The starting design was an 87-residue helical minibinder, set with its first two helices against a Methanobrevibacter protein annotated as containing a replication protein A C-terminal domain.

The target sequence: MINITRNEEVVLNQIKIYAIEYPEGVPVNILRKELGFHEYDLVHILEELQDKGLVVFKDNTAQLSESEKEINTVNSKKDLEELELNQKEKDSYKLIQELVDDRNLVSKYTLEGHLLYGDLELSNFRMYHIILSLQNKGLLKSIDKDDGEYYLLVE

The starting binder sequence: MTQKEVLLELKEYAEDDIADAKREGRTKINSSDRVDIRILVNMIKEFDEDDYKELSKGYEALKESNDAVGGNKKFIALVDKLLKKVN

Here is the predicted structure of the unmutated complex.
């Protein structure tokens, strides 16, 4: 049984839909436009699906793997944390849980300041990609308010 | 990002995976970093096509070995070699 995230499930299902029209592989550009992902986000998901043996991703196209495997979509935060996060992602997620207010909000400025200059000492690249990973896995959401940009810790 | 910054970031990923694997008792490489590493390797192409080809080959070898400690040490050695060329 193979565990996938909800966004991985969405991408996988779209590849199944397009498989009829694109029997040799769906162009990434078509998937990106249909699903509304930023290119780096979509590539991240496709590489994860390939690593799990569900997709063949090559030459900027994606197609279903021929192997049939049982799939379980992981939606609980506990299971996502245990199954889909590396150690720095786990540590960042725990820090976010400590920083949010009673509405589960933390300002973008505050969170990024703690990630860069706190105990984790992340590089700018690493911080940015951890935040993207948590967003792609449904654990974090970016929210724009009149007084600034915030992250929402997803319940 | 500069070429040097990209190479240093690649080295940090490999070092972290070694440390994490030792702490976890894991022998296989961390699959969750693959996208980030591929993005960083692809960035090198804009600076030096030959270094990109060498890094791509080295990363494919790392994935094939699937050896978190030994494989990442070889990858670090490759990255260090390229870092010397950048200054």

Whenever binding is said to rise or fall here, that verdict came from a computer's prediction of the interface, and the structures were likewise computed, not measured.

The binder's Met1, Glu9, Tyr13 and Leu40 gathered around the target's Phe125. Along the first helix, Glu9 also hydrogen-bonded to the target's Ser123, and Asp16 paired with its Lys88 and Arg126. From the second helix, Arg34 and Arg38 reached the target's acidic Asp51 and Glu47. Each new design was compared with the reference, meaning the best design up to that point.

The first design changed serine 31 to isoleucine, and predicted binding was essentially unchanged. This second-helix serine had only grazed the target's Asp51, and isoleucine found no lasting partner. Neighbouring contacts shifted with no net benefit, so the starting design remained the reference.

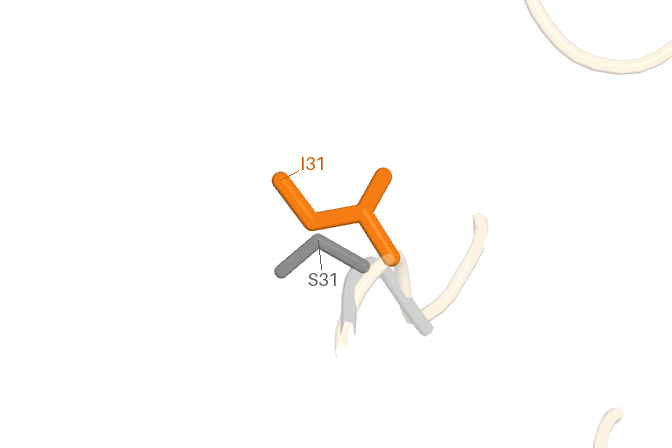
Serine 31 to isoleucine, with the old binder laid onto the new pose and no target residue near enough to draw; close-ups show old side chains in gray, new ones in orange and target residues in blue. These views use one predicted model apiece and draw its polar contacts as dashes; a bond that most other predictions lack is treated as absent in the text.

Next came tyrosine 13 to aspartate with arginine 38 to phenylalanine, for a large predicted loss. The tyrosine had rested against the target's Phe125 and Arg126, and the arginine had formed a salt bridge with Glu47. With an aromatic ring and a positive charge both removed, the binder could not be placed reliably, and the blame could not be divided between them.

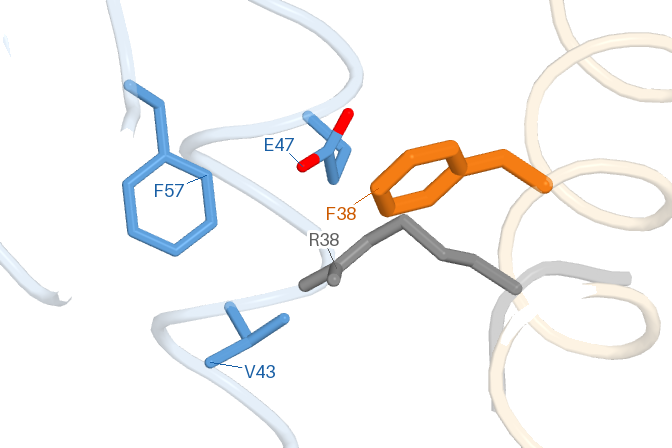
Arginine 38 to phenylalanine, with the target's Val43, Glu47 and Phe57.

Arginine 34 to alanine, together with asparagine 42 to lysine, was predicted to boost binding. Position 34 gave up its salt bridge with the target's Asp51, while position 42, previously unengaged, formed one with Glu47. A positive charge had in effect moved along the second helix, perhaps to a better spot facing the acidic patch. Neither substitution was tried alone, and the pair became the reference.

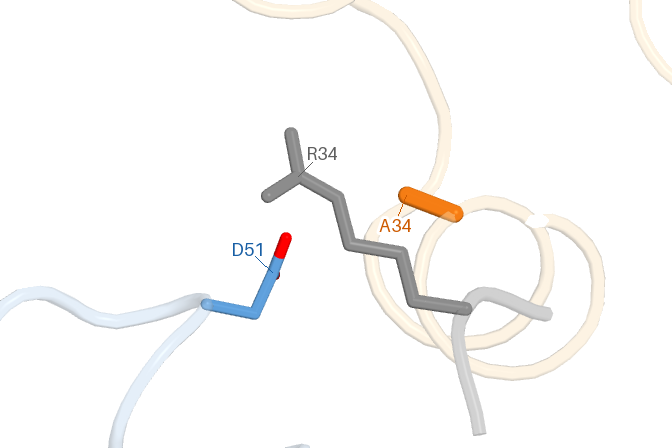
Arginine 34 to alanine, with the target's Asp51.

Serine 31 to glycine brought a predicted gain. In this reference the serine hydrogen-bonded to the target's Asp51, which glycine only brushed, but the binder's adjacent Asn30 gained a hydrogen bond to the backbone of the target's Leu85. Glycine's flexibility may have let the preceding loop settle, something isoleucine would not have offered. The glycine was carried forward.

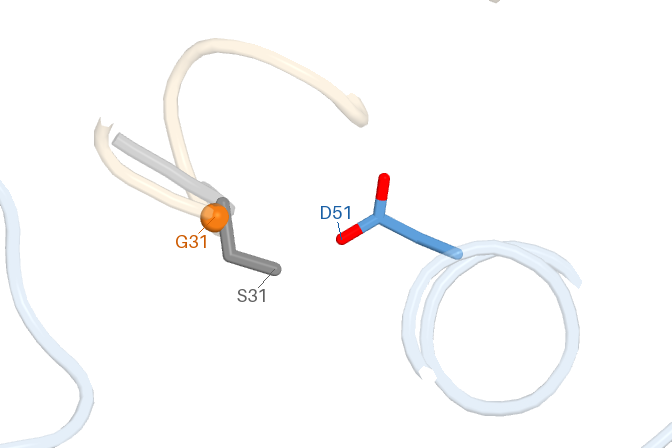
Serine 31 to glycine, with the target's Asp51.

Changing lysine 63 to glutamate was predicted to diminish binding sharply. From the third helix, the lysine had formed a salt bridge with the target's Asp51 and a hydrogen bond to its backbone. Glutamate kept neither, and its negative charge was probably unwelcome beside the aspartate.

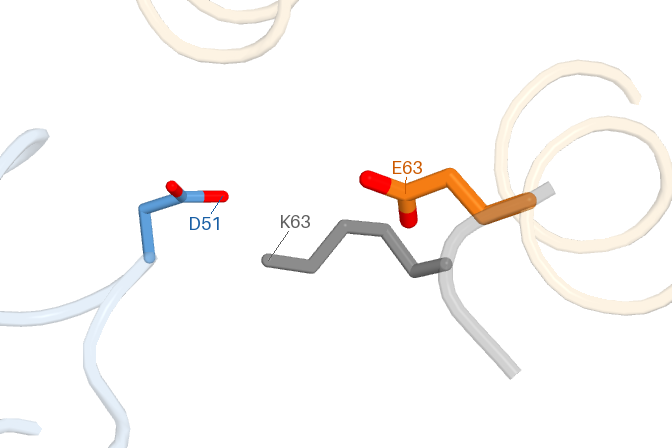
Lysine 63 to glutamate, with the target's Asp51.

With glutamate 24 to serine, the result was a predicted loss. This first-helix glutamate had only skimmed the target's Gln87, too little to explain the outcome. The binder's Asn30 and Ser32 also lost their hold on the target's Leu85, Asn86 and Glu89, so the effect may have been indirect.

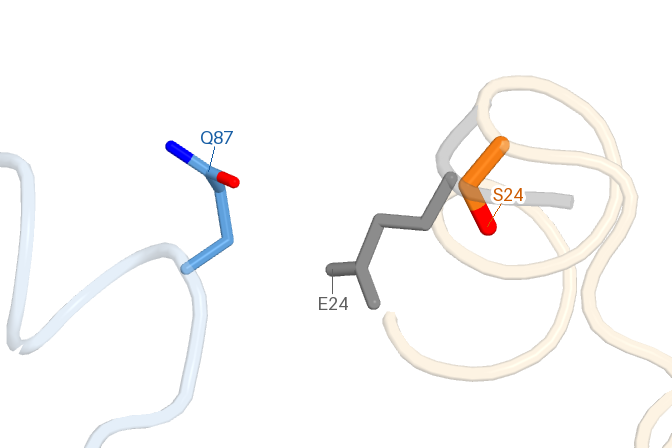
Glutamate 24 to serine, with the target's Gln87.

Glutamate 9 to aspartate and asparagine 30 to glutamate were together predicted to diminish binding. The shorter aspartate kept the hydrogen bond to the target's Ser123 but no longer reached Phe125. At position 30, the contacts with the target's Leu85 backbone and Asn86 disappeared. Either could have mattered, and new salt bridges to the target's Lys88 did not compensate.

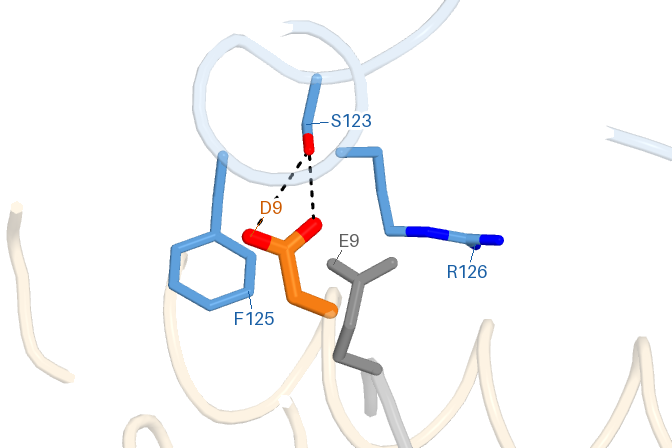
Glutamate 9 to aspartate, with the target's Ser123, Phe125 and Arg126.

Lysine 74 to aspartate left predicted binding about where it was. Neither side chain at this fourth-helix position engaged the target, which presumably made the charge reversal harmless. The reference stayed.

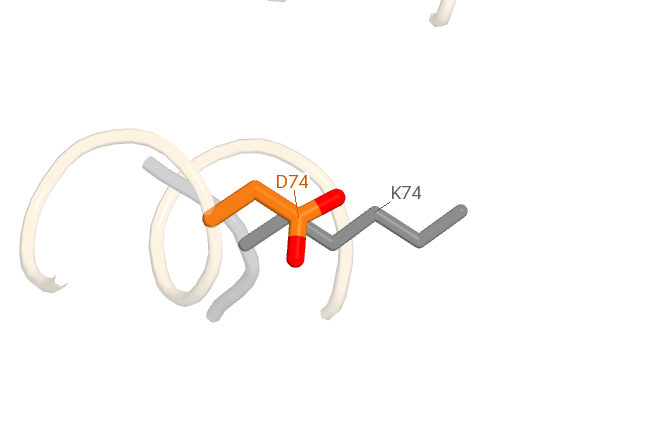
Lysine 74 to aspartate, with no target residue near enough to draw.

A large predicted loss followed leucine 40 to glutamine. Glutamine still lay against the target's Phe125, as leucine had, but the binder's Tyr13 lost contact with that ring. A polar amide probably made a poor member of this hydrophobic cluster.

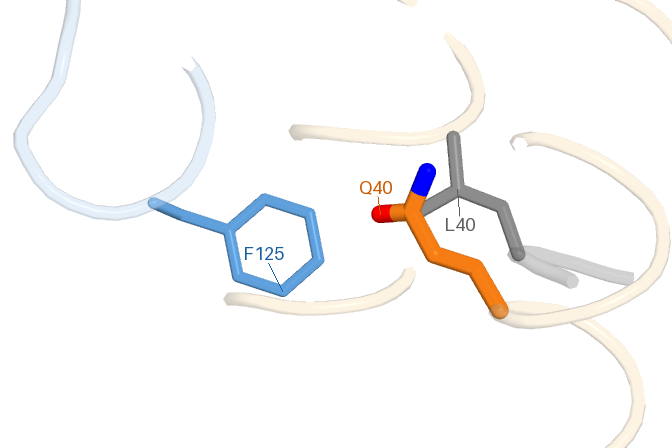
Leucine 40 to glutamine, with the target's Phe125.

Glutamate 9 to serine, combined with tyrosine 13 to aspartate, was predicted to diminish binding greatly. Both original side chains had touched the target's Phe125, and without them no dependable binding position emerged. Aspartate 13 had now appeared in both designs that lost their placement, which suggested that the ring mattered, although this substitution was never isolated.

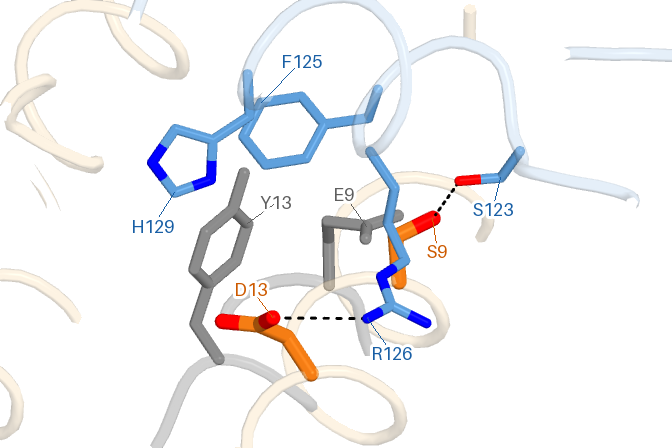
Glutamate 9 to serine and tyrosine 13 to aspartate, with the target's Ser123, Phe125, Arg126 and His129.

For glutamine 3 to glutamate, the prediction showed no real change in binding. This position near the start of the first helix had no stable contact with the target in either form, and the substitution was not kept.

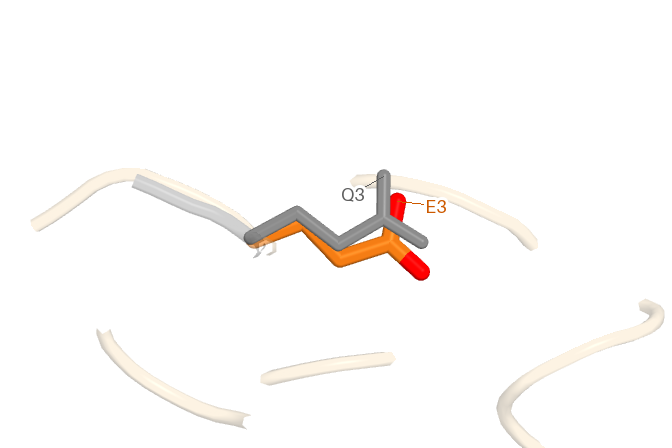
Glutamine 3 to glutamate, with no target residue near enough to draw.

Arginine 38 to glutamine gave a predicted loss. The salt bridge to the target's Glu47 vanished, and neutral glutamine put nothing in its place. Contacts around the target's Leu85 to Gln87 also fell away. Like the earlier design containing phenylalanine here, it was consistent with a preference for positive charge.

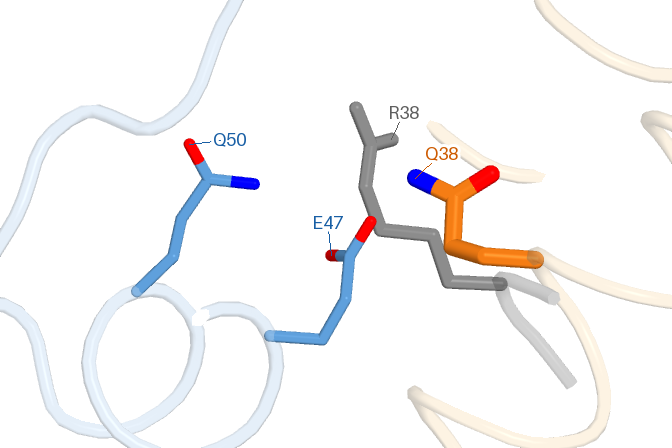
Arginine 38 to glutamine, with the target's Glu47 and Gln50.

When leucine 40 went to phenylalanine, the predicted loss was large. The new ring touched the target's His129 as well as Phe125, yet the binder's Tyr13 again parted from Phe125. Since glutamine had done the same, the site seemed to need leucine's size and shape as well as its hydrophobicity.

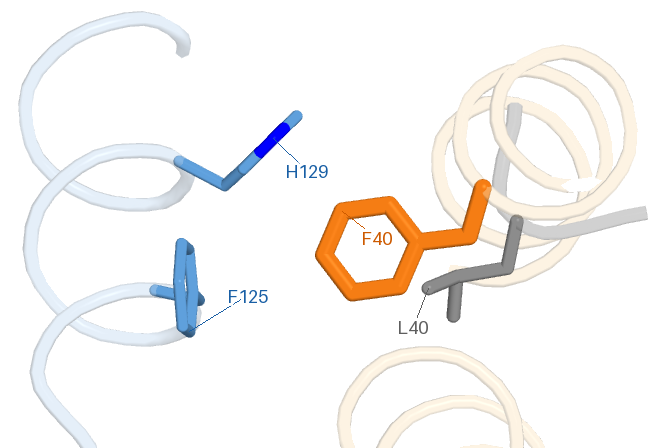
Leucine 40 to phenylalanine, with the target's Phe125 and His129.

Aspartate 36 to alanine was predicted to boost binding. This second-helix aspartate had leaned on the target's His129 while sitting near the negatively charged Glu89. Alanine preserved the histidine contact and removed the charge, probably relieving repulsion. The binder's Asp16 also regained its salt bridge to the target's Lys88, though Asp33 lost one to Arg126. This design became the reference.

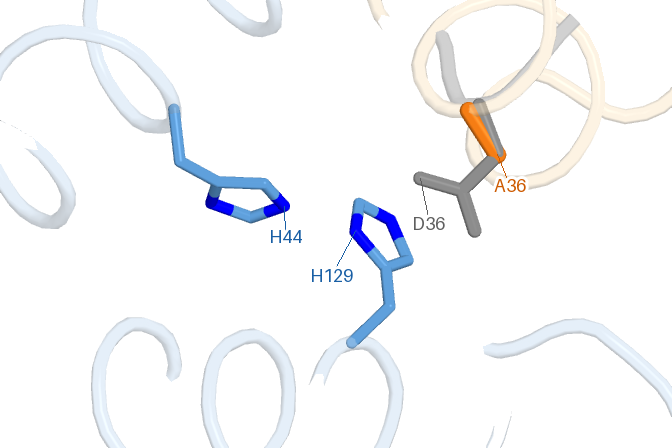
Aspartate 36 to alanine, with the target's His44 and His129.

Tyrosine 13 to phenylalanine, along with valine 35 to leucine, produced a large predicted loss. Phenylalanine kept the contacts with the target's Phe125 and Arg126. Leucine still met Glu47 and Glu48, but now held Asp51 through a backbone hydrogen bond, and the binder's Ile39 left Glu47. These modest shifts did not explain so large a drop, or show whether the missing hydroxyl or the added bulk was responsible.

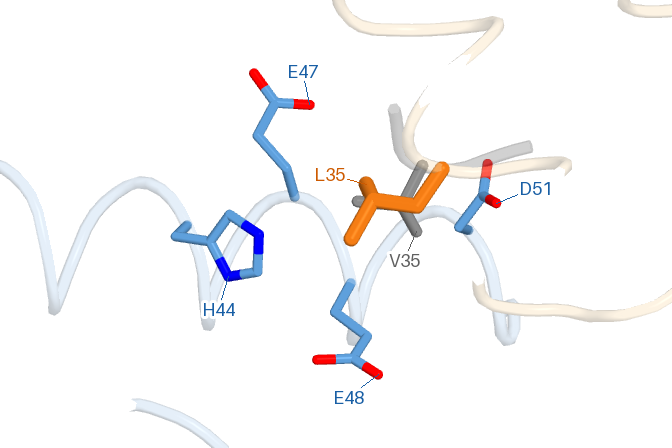
Valine 35 to leucine, with the target's His44, Glu47, Glu48 and Asp51.

The best design overall therefore carried serine 31 to glycine, arginine 34 to alanine, aspartate 36 to alanine and asparagine 42 to lysine. It showed a large predicted gain over the start, with a confidently modelled interface.

The final binder sequence: MTQKEVLLELKEYAEDDIADAKREGRTKINGSDAVAIRILVKMIKEFDEDDYKELSKGYEALKESNDAVGGNKKFIALVDKLLKKVN

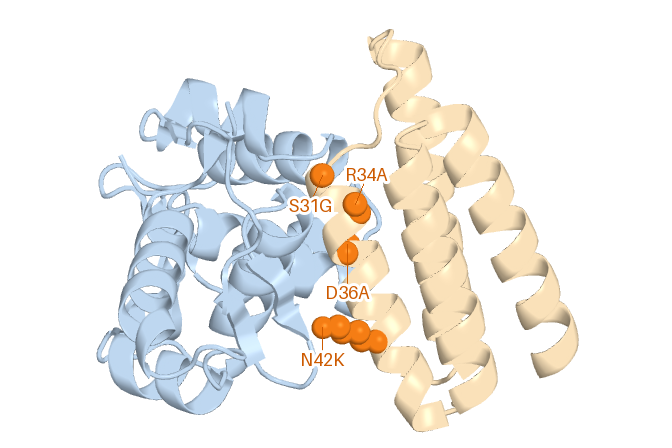
The whole final complex, with the target in pale blue, the binder in pale orange and the side chains that differ from the start as orange spheres.

So what did this target want? The predictions favored a closely fitted cluster around its Phe125, with leucine at binder position 40, tyrosine at 13 and glutamate at 9, though the last two were only varied alongside other substitutions. Facing the target's acidic Glu47 and Asp51, they favored lysine at 63 and, as part of a pair with alanine 34, lysine at 42. Valine sat against that patch at 35, and arginine did better than glutamine at 38, although its salt bridge was not evident in the final model.

Elsewhere, the favored binder offered Glu12 and Asp16 to the target's basic patch at Lys88 and Arg126, and the polar Asn30, Ser32 and Asp33 to its Asn86. It kept Glu24, with flexible glycine at 31 and small, neutral alanine at 36. The predictions argued against negative charge at 36 or 63, a polar or bulkier side chain at 40, and probably any loss of the ring at 13.